The target was LADA_0H03136g1_1 from Lachancea, possibly a single domain of the protein: MDTKDILLTLESIKKACSALCRQEQRRTLLSKDTRLFLESVFEKKRCPNSRERKAIADKCGLTPVQVGVWFRNRRARFVPHFT

The starting binder was an antibody Fv: VH: QVQLVQSGAEVKKPGSSVKVSCKASGGSSDDYIYGWVRQAPGQGLEWVGSVVTSDGFANYARKFQGRVTITADKSSNIAYMELTSLRFEDTAVYYCARKRILVDLNEDPDSDENLPVWGQGTTVTVSS VL: QSALTQPPSASGSPGQSVTISCTGTYNDVGYFDLASWYQQHAGKVPKLMIFEVSKRPSGVPDRFSGSKSGNTASLTVSGLQAEDEADYYCSSVDFSRRELVFGGGTKLTVL

Here is the predicted structure of the unmutated complex.
Amino acid sequence: MDTKDILLTLESIKKACSALCRQEQRRTLLSKDTRLFLESVFEKKRCPNSRERKAIADKCGLTPVQVGVWFRNRRARFVPHFT
Amino acid sequence: QVQLVQSGAEVKKPGSSVKVSCKASGGSSDDYIYGWVRQAPGQGLEWVGSVVTSDGFANYARKFQGRVTITADKSSNIAYMELTSLRFEDTAVYYCARKRILVDLNEDPDSDENLPVWGQGTTVTVSS
Amino acid sequence: QSALTQPPSASGSPGQSVTISCTGTYNDVGYFDLASWYQQHAGKVPKLMIFEVSKRPSGVPDRFSGSKSGNTASLTVSGLQAEDEADYYCSSVDFSRRELVFGGGTKLTVL
């Protein structure tokens, strides 16, 4: 293995480590399909009530509490409020 | 416990600009909202605007649109508010506040760490 | 001009209860459960007493309570104490304008 091969190998390892770090940082985050679903719901309903949260949760495999947290986070980006 | 420390008092002439800073004593890779609220002497609280640290998305009260710029430097944990074309009625105490917005789905969103923290205020006086 | 309407003053004797109102519109107080209440003593920074209508941060005594009916949020202070004498501000979010809004404030006097 020459110097060029070593450098290419190190760059590949660096890229894989960065991807693994992002994956670990996202262990509590949602799949792409779930995020797209929740974004599509947010476009129509900014603050689902408790019955709506239950229905959303059933469709995406979350608890109603988790859905509530997701919408709280999303609303904060839509209307920047610190209250 | 995070603390927000704001820059010192400013005395400015009408027509000039002021830039107030707000430094957080701690931070993380989390996403935050920094907000600015002002209070003229003997008056109530008035929202100026806010910024989200991850993407720099800012929102301003219509009253200040065009004269205010609110930014945040995530790497330094400092937020800024710049107000231009100052008038006498801009004399006020300017407060910053910060709130964590990216709560983990399994976290308690109502815990104290997810509630806003306020700075001490910065007095801006506009006089001739 | 305040977006949310509060009475300019309120008063009560020690041990009594006082309720401060905060009236807005459907687009701010009515639509979401985001009303908050701040206490401000003279010369001090505002302190969050109630958030999301009725929730208390740690360290806020349970004699402070919040509620909402229609487009009006309310702060109730029971068992009034001298240190409750302060200015009180409500806040909410106007989702149609995408703005944070405050009430004009209520000066609470303990007699």
């Amino acid at each position: 293995m020459d110097t060029k091969d070593i450098l290419l190998t190190l760059e590949s390892i660096k890229k894989a480590c960065s991807a693994l770090c992002r994956q670990e940082q996202r262990r509590t985050l949602l799949s792409k399909d779930t995020r797209l679903f929740l974004e599509s719901v947010f476009e129509k309903k900014r603050c689902p009530n408790s019955r709506e949260r239950k229905a959303i949760a059933d469709k995406c495999g979350l608890t109603p509490v988790q859905v509530g947290v997701w919408f709280r986070n999303r609303r904060a980006r839509f209307v920047p409020h610190f209250t | 416990q995070v603390q927000l420390v704001q820059s010192g008092a400013e005395v400015k002439k009408p027509g000039s600009s002021v830039k107030v800073s707000c430094k957080a004593s701690g931070g993380s890779s989390d996403d935050y909202i920094y907000g600015w609220v002002r209070q003229a002497p003997g008056q109530g609280l008035e929202w100026v605007g806010s910024v989200v640290t991850s993407d720099g998305f800012a929102n301003y009260a219509r009253k200040f649109q065009g004269r205010v710029t609110i930014t945040a430097d995530k790497s330094s944990n400092i937020a800024y508010m710049e107000l231009t074309s100052l008038r006498f009625e801009d004399t006020a105490v300017y407060y910053c506040a910060r709130k964590r917005i990216l709560v983990d789905l399994n976290e308690d969103p109502d815990s104290d760490e997810n509630l806003p923290v306020w700075g001490q205020g910065t007095t801006v006086t506009v006089s001739s | 001009q305040s977006a949310l309407t509060q009475p300019p003053s309120a008063s009560g004797s020690p041990g009594q209860s006082v309720t401060i109102s905060c009236t807005g519109t459907y687009n701010d107080v009515g639509y979401f459960d985001l009303a908050s209440w701040y206490q401000q003593h003279a010369g001090k920074v505002p302190k969050l007493m109630i958030f999301e209508v009725s929730k208390r941060p740690s360290g806020v005594p349970d004699r402070f309570s919040g509620s909402k009916s229609g487009n009006t949020a309310s702060l109730t202070v029971s068992g009034l104490q001298a240190e409750d004498e302060a200015d009180y501000y409500c806040s909410s979010v106007d989702f149609s304008r995408r703005e944070l809004v405050f009430g004009g404030g209520t000066k609470l006097t303990v007699l």

Numbering is sequential along each chain. Binder residues are marked heavy or light, and all others belong to the target.

The site centred on the target's last helix and the tail beyond it. The heavy CDR3 loop lay along that helix, with heavy Leu105 against Gln66, Val69, Trp70 and nearby Leu30. The tail, Val79 to Thr83, reached between the antibody domains, where heavy-chain side chains surrounded Phe82. To one side, light CDR1 met the loop carrying Arg46 and Cys47. All structures and binding changes here were computed, and none was measured.

## Variant 1: light 98

Light Arg98 to Thr scored below the starting design. The arginine, in CDR3, had hydrogen-bonded to the Phe78 backbone and rested against Phe78 and Val79. Threonine was probably too short to do the same, although the variant could not be placed reliably enough to tell.

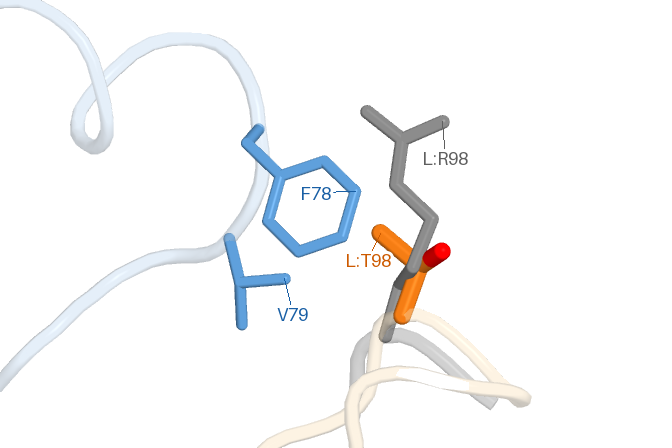
Light Arg98 to Thr beside Phe78 and Val79, with the old side chain gray, the new one orange and target residues blue. Dashes in these pictures mark polar contacts in a single prediction; the description keeps to bonds found in a majority of the models.

## Variant 2: heavy 35 and 105

Heavy Gly35 to Asn with heavy Leu105 to Met gave a predicted loss. The glycine had grazed Phe82, while the leucine had covered the largely hydrophobic patch around Val69 and Trp70. Asparagine may have crowded the tail, or flexible methionine may have fitted the patch less well, but there was no trustworthy model of the complex to distinguish these explanations.

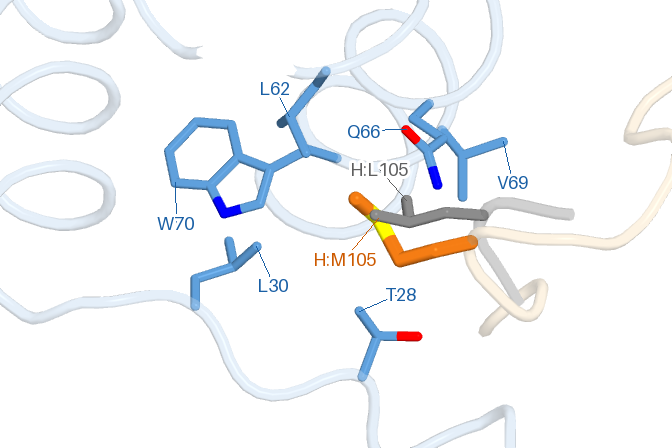
Heavy Leu105 to Met among Leu30, Gln66, Val69 and Trp70.

## Variant 3: heavy 33

Heavy Ile33 to Val was predicted to be tolerated, scoring level with the start, and was not kept. The shorter CDR1 side chain still met Pro80 and His81 and exchanged Ala76 for Phe82. Elsewhere, light Tyr31 reached Lys45, while heavy Asp31 lost its salt bridge to Arg77 and light Phe32 left Arg75. These shifts apparently balanced out.

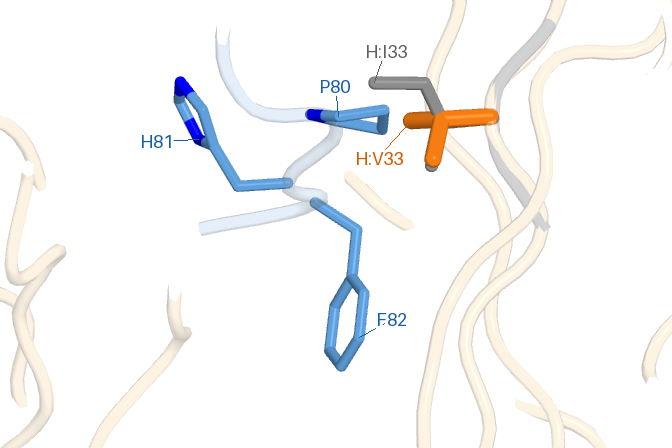
Heavy Ile33 to Val near Pro80, His81 and Phe82, with the old binder superimposed on the new pose.

## Variant 4: heavy 33 and 101

With heavy Ile33 to Val and heavy Ile101 to Leu together, the modelled interaction got stronger, and this became the running best. Heavy Leu101 kept the backbone hydrogen bond to Arg72 and the contact with Ala76 but released Arg77, which heavy Leu102 took up. Heavy Val103 also gained Arg72, although heavy Asp31 and heavy Ser54 lost their polar links to Arg77.

Because the valine alone had been neutral, the leucine probably made the difference, by itself or in partnership. Moving the side-chain branch away from the backbone may have let CDR3 settle better along the helix.

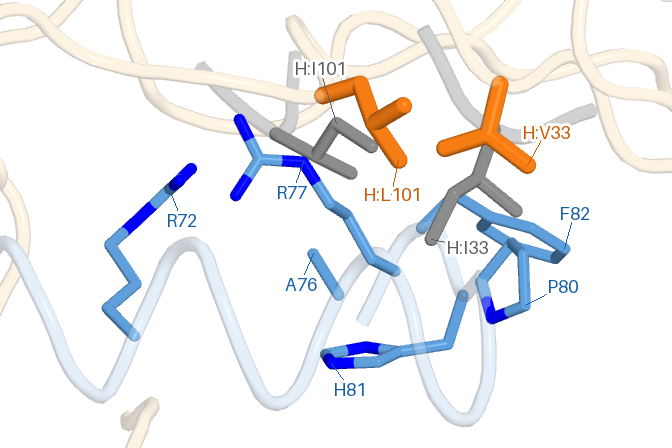
Heavy Ile101 to Leu and heavy Ile33 to Val beside Arg72, Ala76, Arg77 and Pro80 to Phe82.

## Variant 5: heavy 103 and light 95

Heavy Val103 to His with light Phe95 to Leu was expected to hurt. The valine had lain against Val69 and Arg72, with a backbone hydrogen bond to Asn73. Histidine met Arg27 instead, and heavy Leu101 lost its bond to Arg72, suggesting that the larger, more polar ring unseated the loop. Light Leu95 still contacted Phe78, though its share of the loss could not be separated.

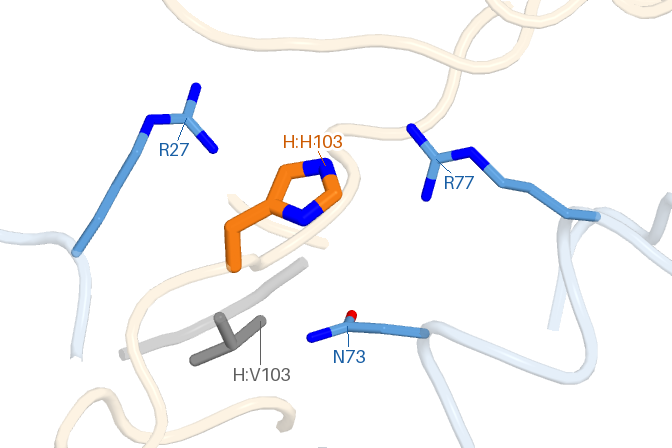
Heavy Val103 to His with Arg27, Asn73 and Arg77, the old binder overlaid on the new pose.

## Variant 6: heavy 97

Heavy Ala97 to Trp weakened the modelled interaction. Both side chains touched Phe82, but with tryptophan present, heavy Val37 and heavy Trp47 lost that ring and heavy Val33 lost His81. The bulky indole probably took up space that the target's phenylalanine needed.

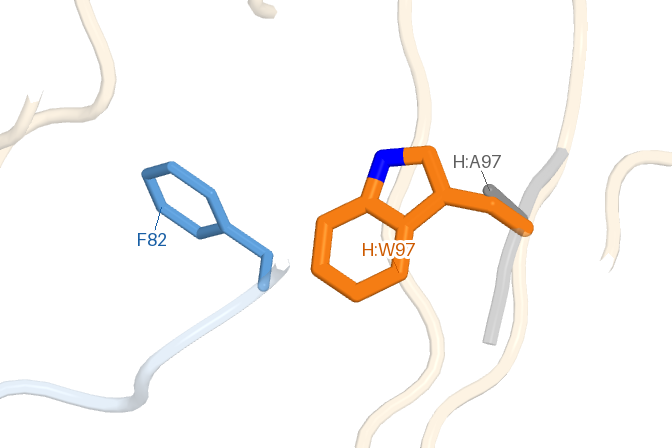
Heavy Ala97 to Trp next to Phe82, with the old binder superimposed on the new pose.

## Variant 7: heavy 100 and light 32

Heavy Arg100 to Lys with light Phe32 to Met left predicted binding essentially unchanged, and neither was retained. Lysine preserved the backbone hydrogen bond to Arg72 and no longer showed the close approach to positively charged Arg26. Methionine kept Arg46 and Arg75 but not Phe78. Any relief of repulsion may have been offset by the loss of light-chain hydrogen bonds to Phe78 and Thr83.

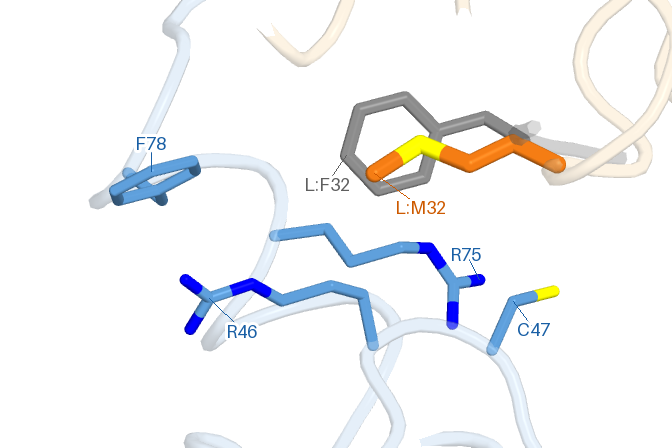
Light Phe32 to Met among Arg46, Cys47, Arg75 and Phe78.

## Variant 8: light 30

Light Gly30 to Glu brought a predicted gain and joined the running best. Glycine had made no consistent contact, whereas glutamate lay along Lys45, Arg46 and Cys47 and hydrogen-bonded to the backbone of the latter two. Light Leu34 picked up Cys47 and Arg75 as light Phe32 withdrew from Arg46 and Arg75. A carboxylate plausibly suited this basic loop, offering both hydrogen-bond acceptors and an opposite charge.

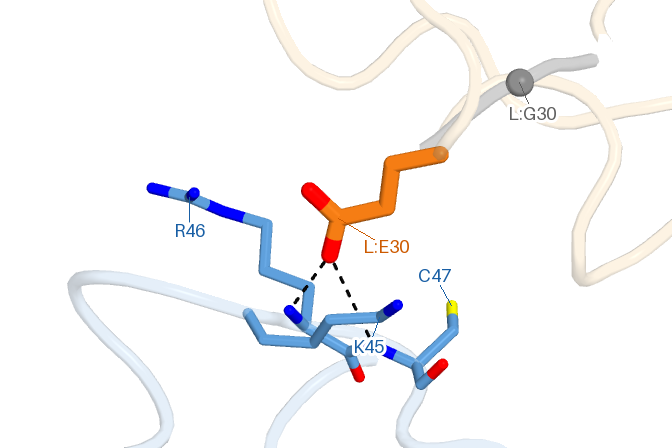
Light Gly30 to Glu beside Lys45, Arg46 and Cys47, the old binder overlaid on the new pose.

## Variant 9: heavy 116 and light 98

Heavy Pro116 to Arg with light Arg98 to Leu scored below the running best. The new arginine hydrogen-bonded to the backbone of Phe82 and Thr83, but heavy Trp118 lost Phe82. The leucine only brushed the target and gave up the bond to Phe78. This agreed with variant 1 in suggesting that light Arg98 mattered, although either substitution could have been responsible.

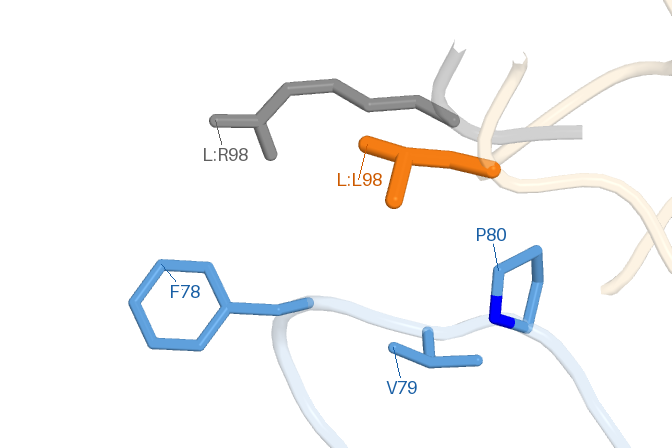
Light Arg98 to Leu near Phe78, Val79 and Pro80.

## Variant 10: heavy 59 and light 36

Pairing heavy Asn59 to Asp with light Ser36 to Arg was predicted to be damaging. Heavy position 59 stayed at the fringe of Pro80. The arginine replaced serine's hydrogen bond to Thr83 with one to its backbone and added packing there. Despite other new contacts, some around Val79, Pro80 and Phe82 disappeared, so the long side chain may have displaced the tail. A cost from the aspartate was also possible.

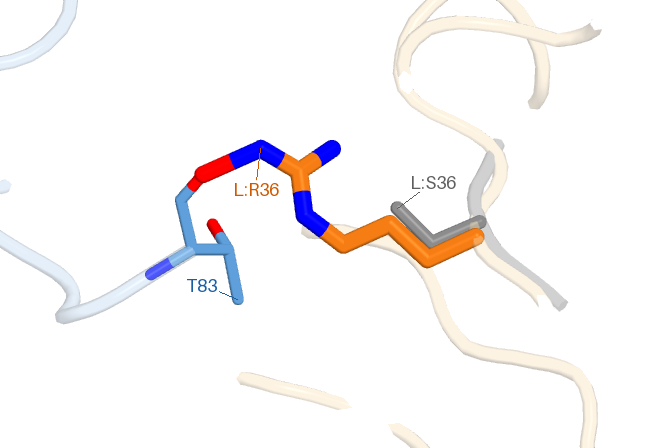
Light Ser36 to Arg beside Thr83.

## Variant 11: heavy 50 and 99

Heavy Ser50 to Val with heavy Lys99 to Tyr produced a large predicted loss. Valine settled against Pro80. Tyrosine removed a positive charge near Arg72 and contacted Arg72, His81 and Phe82, trading lysine's hydrogen bond to the Thr83 backbone for one to the His81 backbone. Heavy Val33 lost His81, heavy Val52 lost Pro80, and heavy Asp30 lost its salt bridge to Arg26. Crowding was plausible, but with new bonds also forming to Arg77, the contacts did not explain the size of the drop.

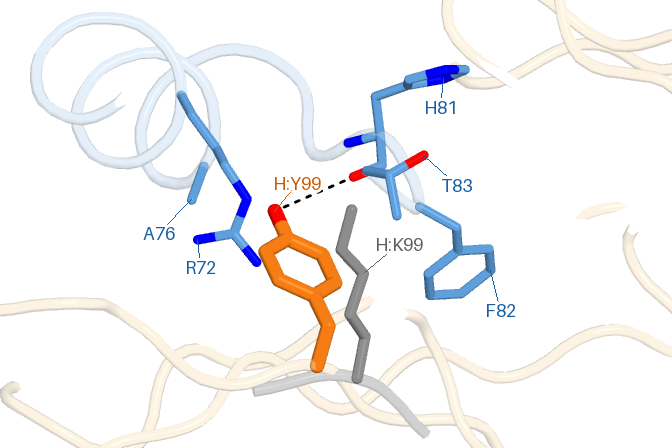
Heavy Lys99 to Tyr among Arg72, Ala76, His81, Phe82 and Thr83.

## Variant 12: light 100

Light Leu100 to Met scored about level with the running best and was not adopted. Methionine kept Phe82 and Thr83 and added His81, while heavy Leu102 lost Arg77. Either hydrophobic side chain seemed adequate beside the tail.

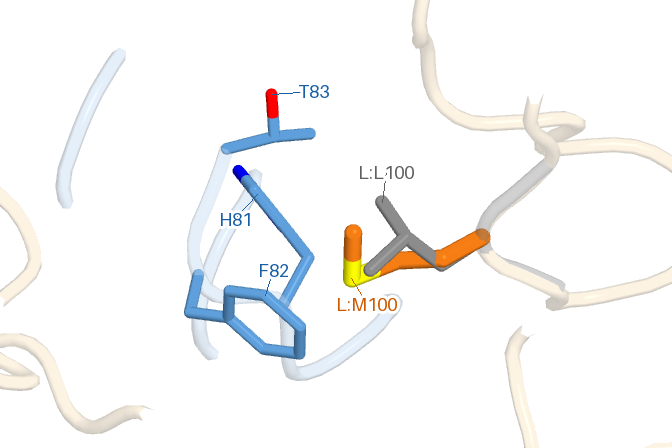
Light Leu100 to Met with His81, Phe82 and Thr83, the old binder superimposed on the new pose.

## Variant 13: heavy 103 and 105

After heavy Val103 to His and heavy Leu105 to Phe, the modelled interaction got weaker. Histidine again lost the valine's hold on the helix, and heavy Leu101 again lost its bond to Arg72. Phenylalanine retained Leu30 and Gln66 but not Thr28, Val69 or Trp70. The repeated pattern suggested that this surface preferred aliphatic side chains to rings, though neither substitution was tested alone.

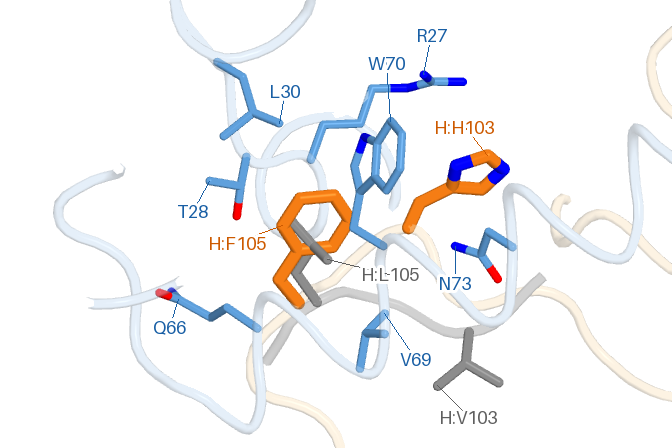
Heavy Leu105 to Phe and heavy Val103 to His near Arg27, Leu30, Gln66, Val69, Trp70 and Asn73.

## Variant 14: heavy 52

Heavy Val52 to Ile was expected neither to help nor to hurt, so valine stayed. Both rested on Pro80. Heavy Ser50 gained packing and a hydrogen bond at that proline while heavy Leu102 left Arg77, and the extra carbon apparently offered no net benefit.

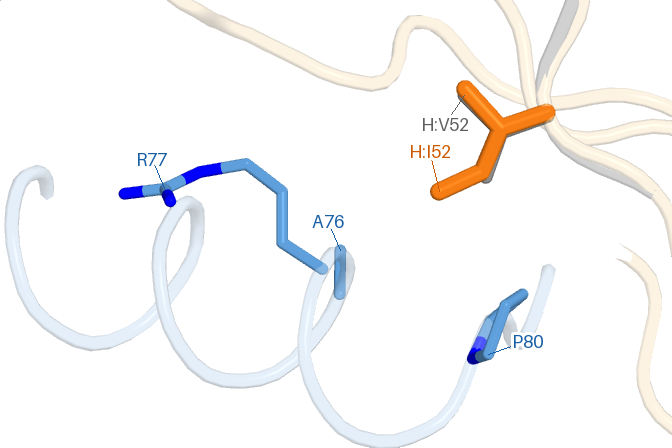
Heavy Val52 to Ile near Ala76, Arg77 and Pro80, the old binder overlaid on the new pose.

## Variant 15: heavy 50 and light 32

Heavy Ser50 to Thr with light Phe32 to Met was predicted to be advantageous, and both were carried forward. Serine had only skimmed Pro80 and Phe82, whereas threonine packed against Phe82. Light Leu100 also gained His81, although heavy Lys99 lost its bond to Thr83 and heavy Asp30 its salt bridge to Arg26. Light position 32 made no lasting contact before or after. Threonine's added methyl may have tightened the Phe82 pocket, but an indirect contribution from methionine could not be excluded.

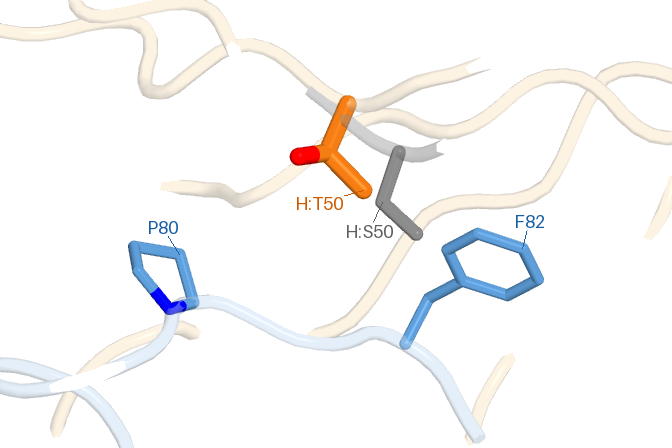
Heavy Ser50 to Thr beside Pro80 and Phe82.

## Variant 16: heavy 104 and light 95

Heavy Asp104 to Glu with light Phe95 to Gln gave a predicted loss. The longer acid left Arg22 and made only glancing contacts. Glutamine kept Arg46 and Phe78 but lost Arg75 and Val79, perhaps because a polar amide covered that surface less well than an aromatic ring. Either substitution could have outweighed the contacts gained elsewhere.

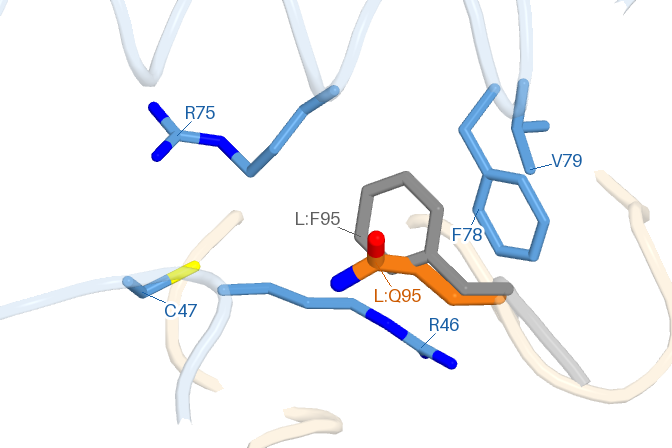
Light Phe95 to Gln among Arg46, Arg75, Phe78 and Val79, the old binder superimposed on the new pose.

## The resulting design

The best design overall was variant 15: VH: QVQLVQSGAEVKKPGSSVKVSCKASGGSSDDYVYGWVRQAPGQGLEWVGTVVTSDGFANYARKFQGRVTITADKSSNIAYMELTSLRFEDTAVYYCARKRLLVDLNEDPDSDENLPVWGQGTTVTVSS VL: QSALTQPPSASGSPGQSVTISCTGTYNDVEYMDLASWYQQHAGKVPKLMIFEVSKRPSGVPDRFSGSKSGNTASLTVSGLQAEDEADYYCSSVDFSRRELVFGGGTKLTVL

It carried heavy Ile33 to Val, heavy Ser50 to Thr, heavy Ile101 to Leu, light Gly30 to Glu and light Phe32 to Met. It scored far above the start, with moderate confidence in its predicted interface.

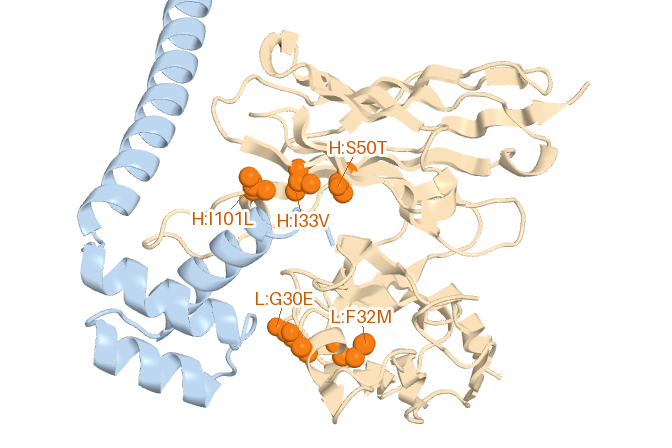
The whole final complex, with the target pale blue, the binder pale orange and side chains that differ from the start as orange spheres.

## What this target wants

Along the helix from Gln66 to Arg77, the predictions favored aliphatic residues in heavy CDR3: heavy Leu101 and heavy Val103, with backbone hydrogen bonds to Arg72 and Asn73, and heavy Leu105 against Val69 and Trp70. Around Phe82 they favored a pocket lined by heavy Val37, heavy Trp47 and heavy Lys99, with small residues at heavy Ala97 and heavy Thr50. On the light chain they favored an acid, light Glu30, facing the Lys45 to Cys47 loop, and a long hydrogen-bond donor, light Arg98, at the Phe78 backbone, probably supported by aromatic light Phe95.

Conservative hydrophobic exchanges at heavy 33, heavy 52 and light 100 were predicted to be tolerated. The clearest things to avoid were a bulky ring at heavy 97 and a short side chain at light 98. Paired substitutions argued less directly against rings at heavy 99, 103 and 105, and against arginine at heavy 116 or light 36. Several of these larger residues made new contacts while their neighbours lost existing ones, so the predictions favored modest adjustments around the helix and tail, with added reach toward the basic loop.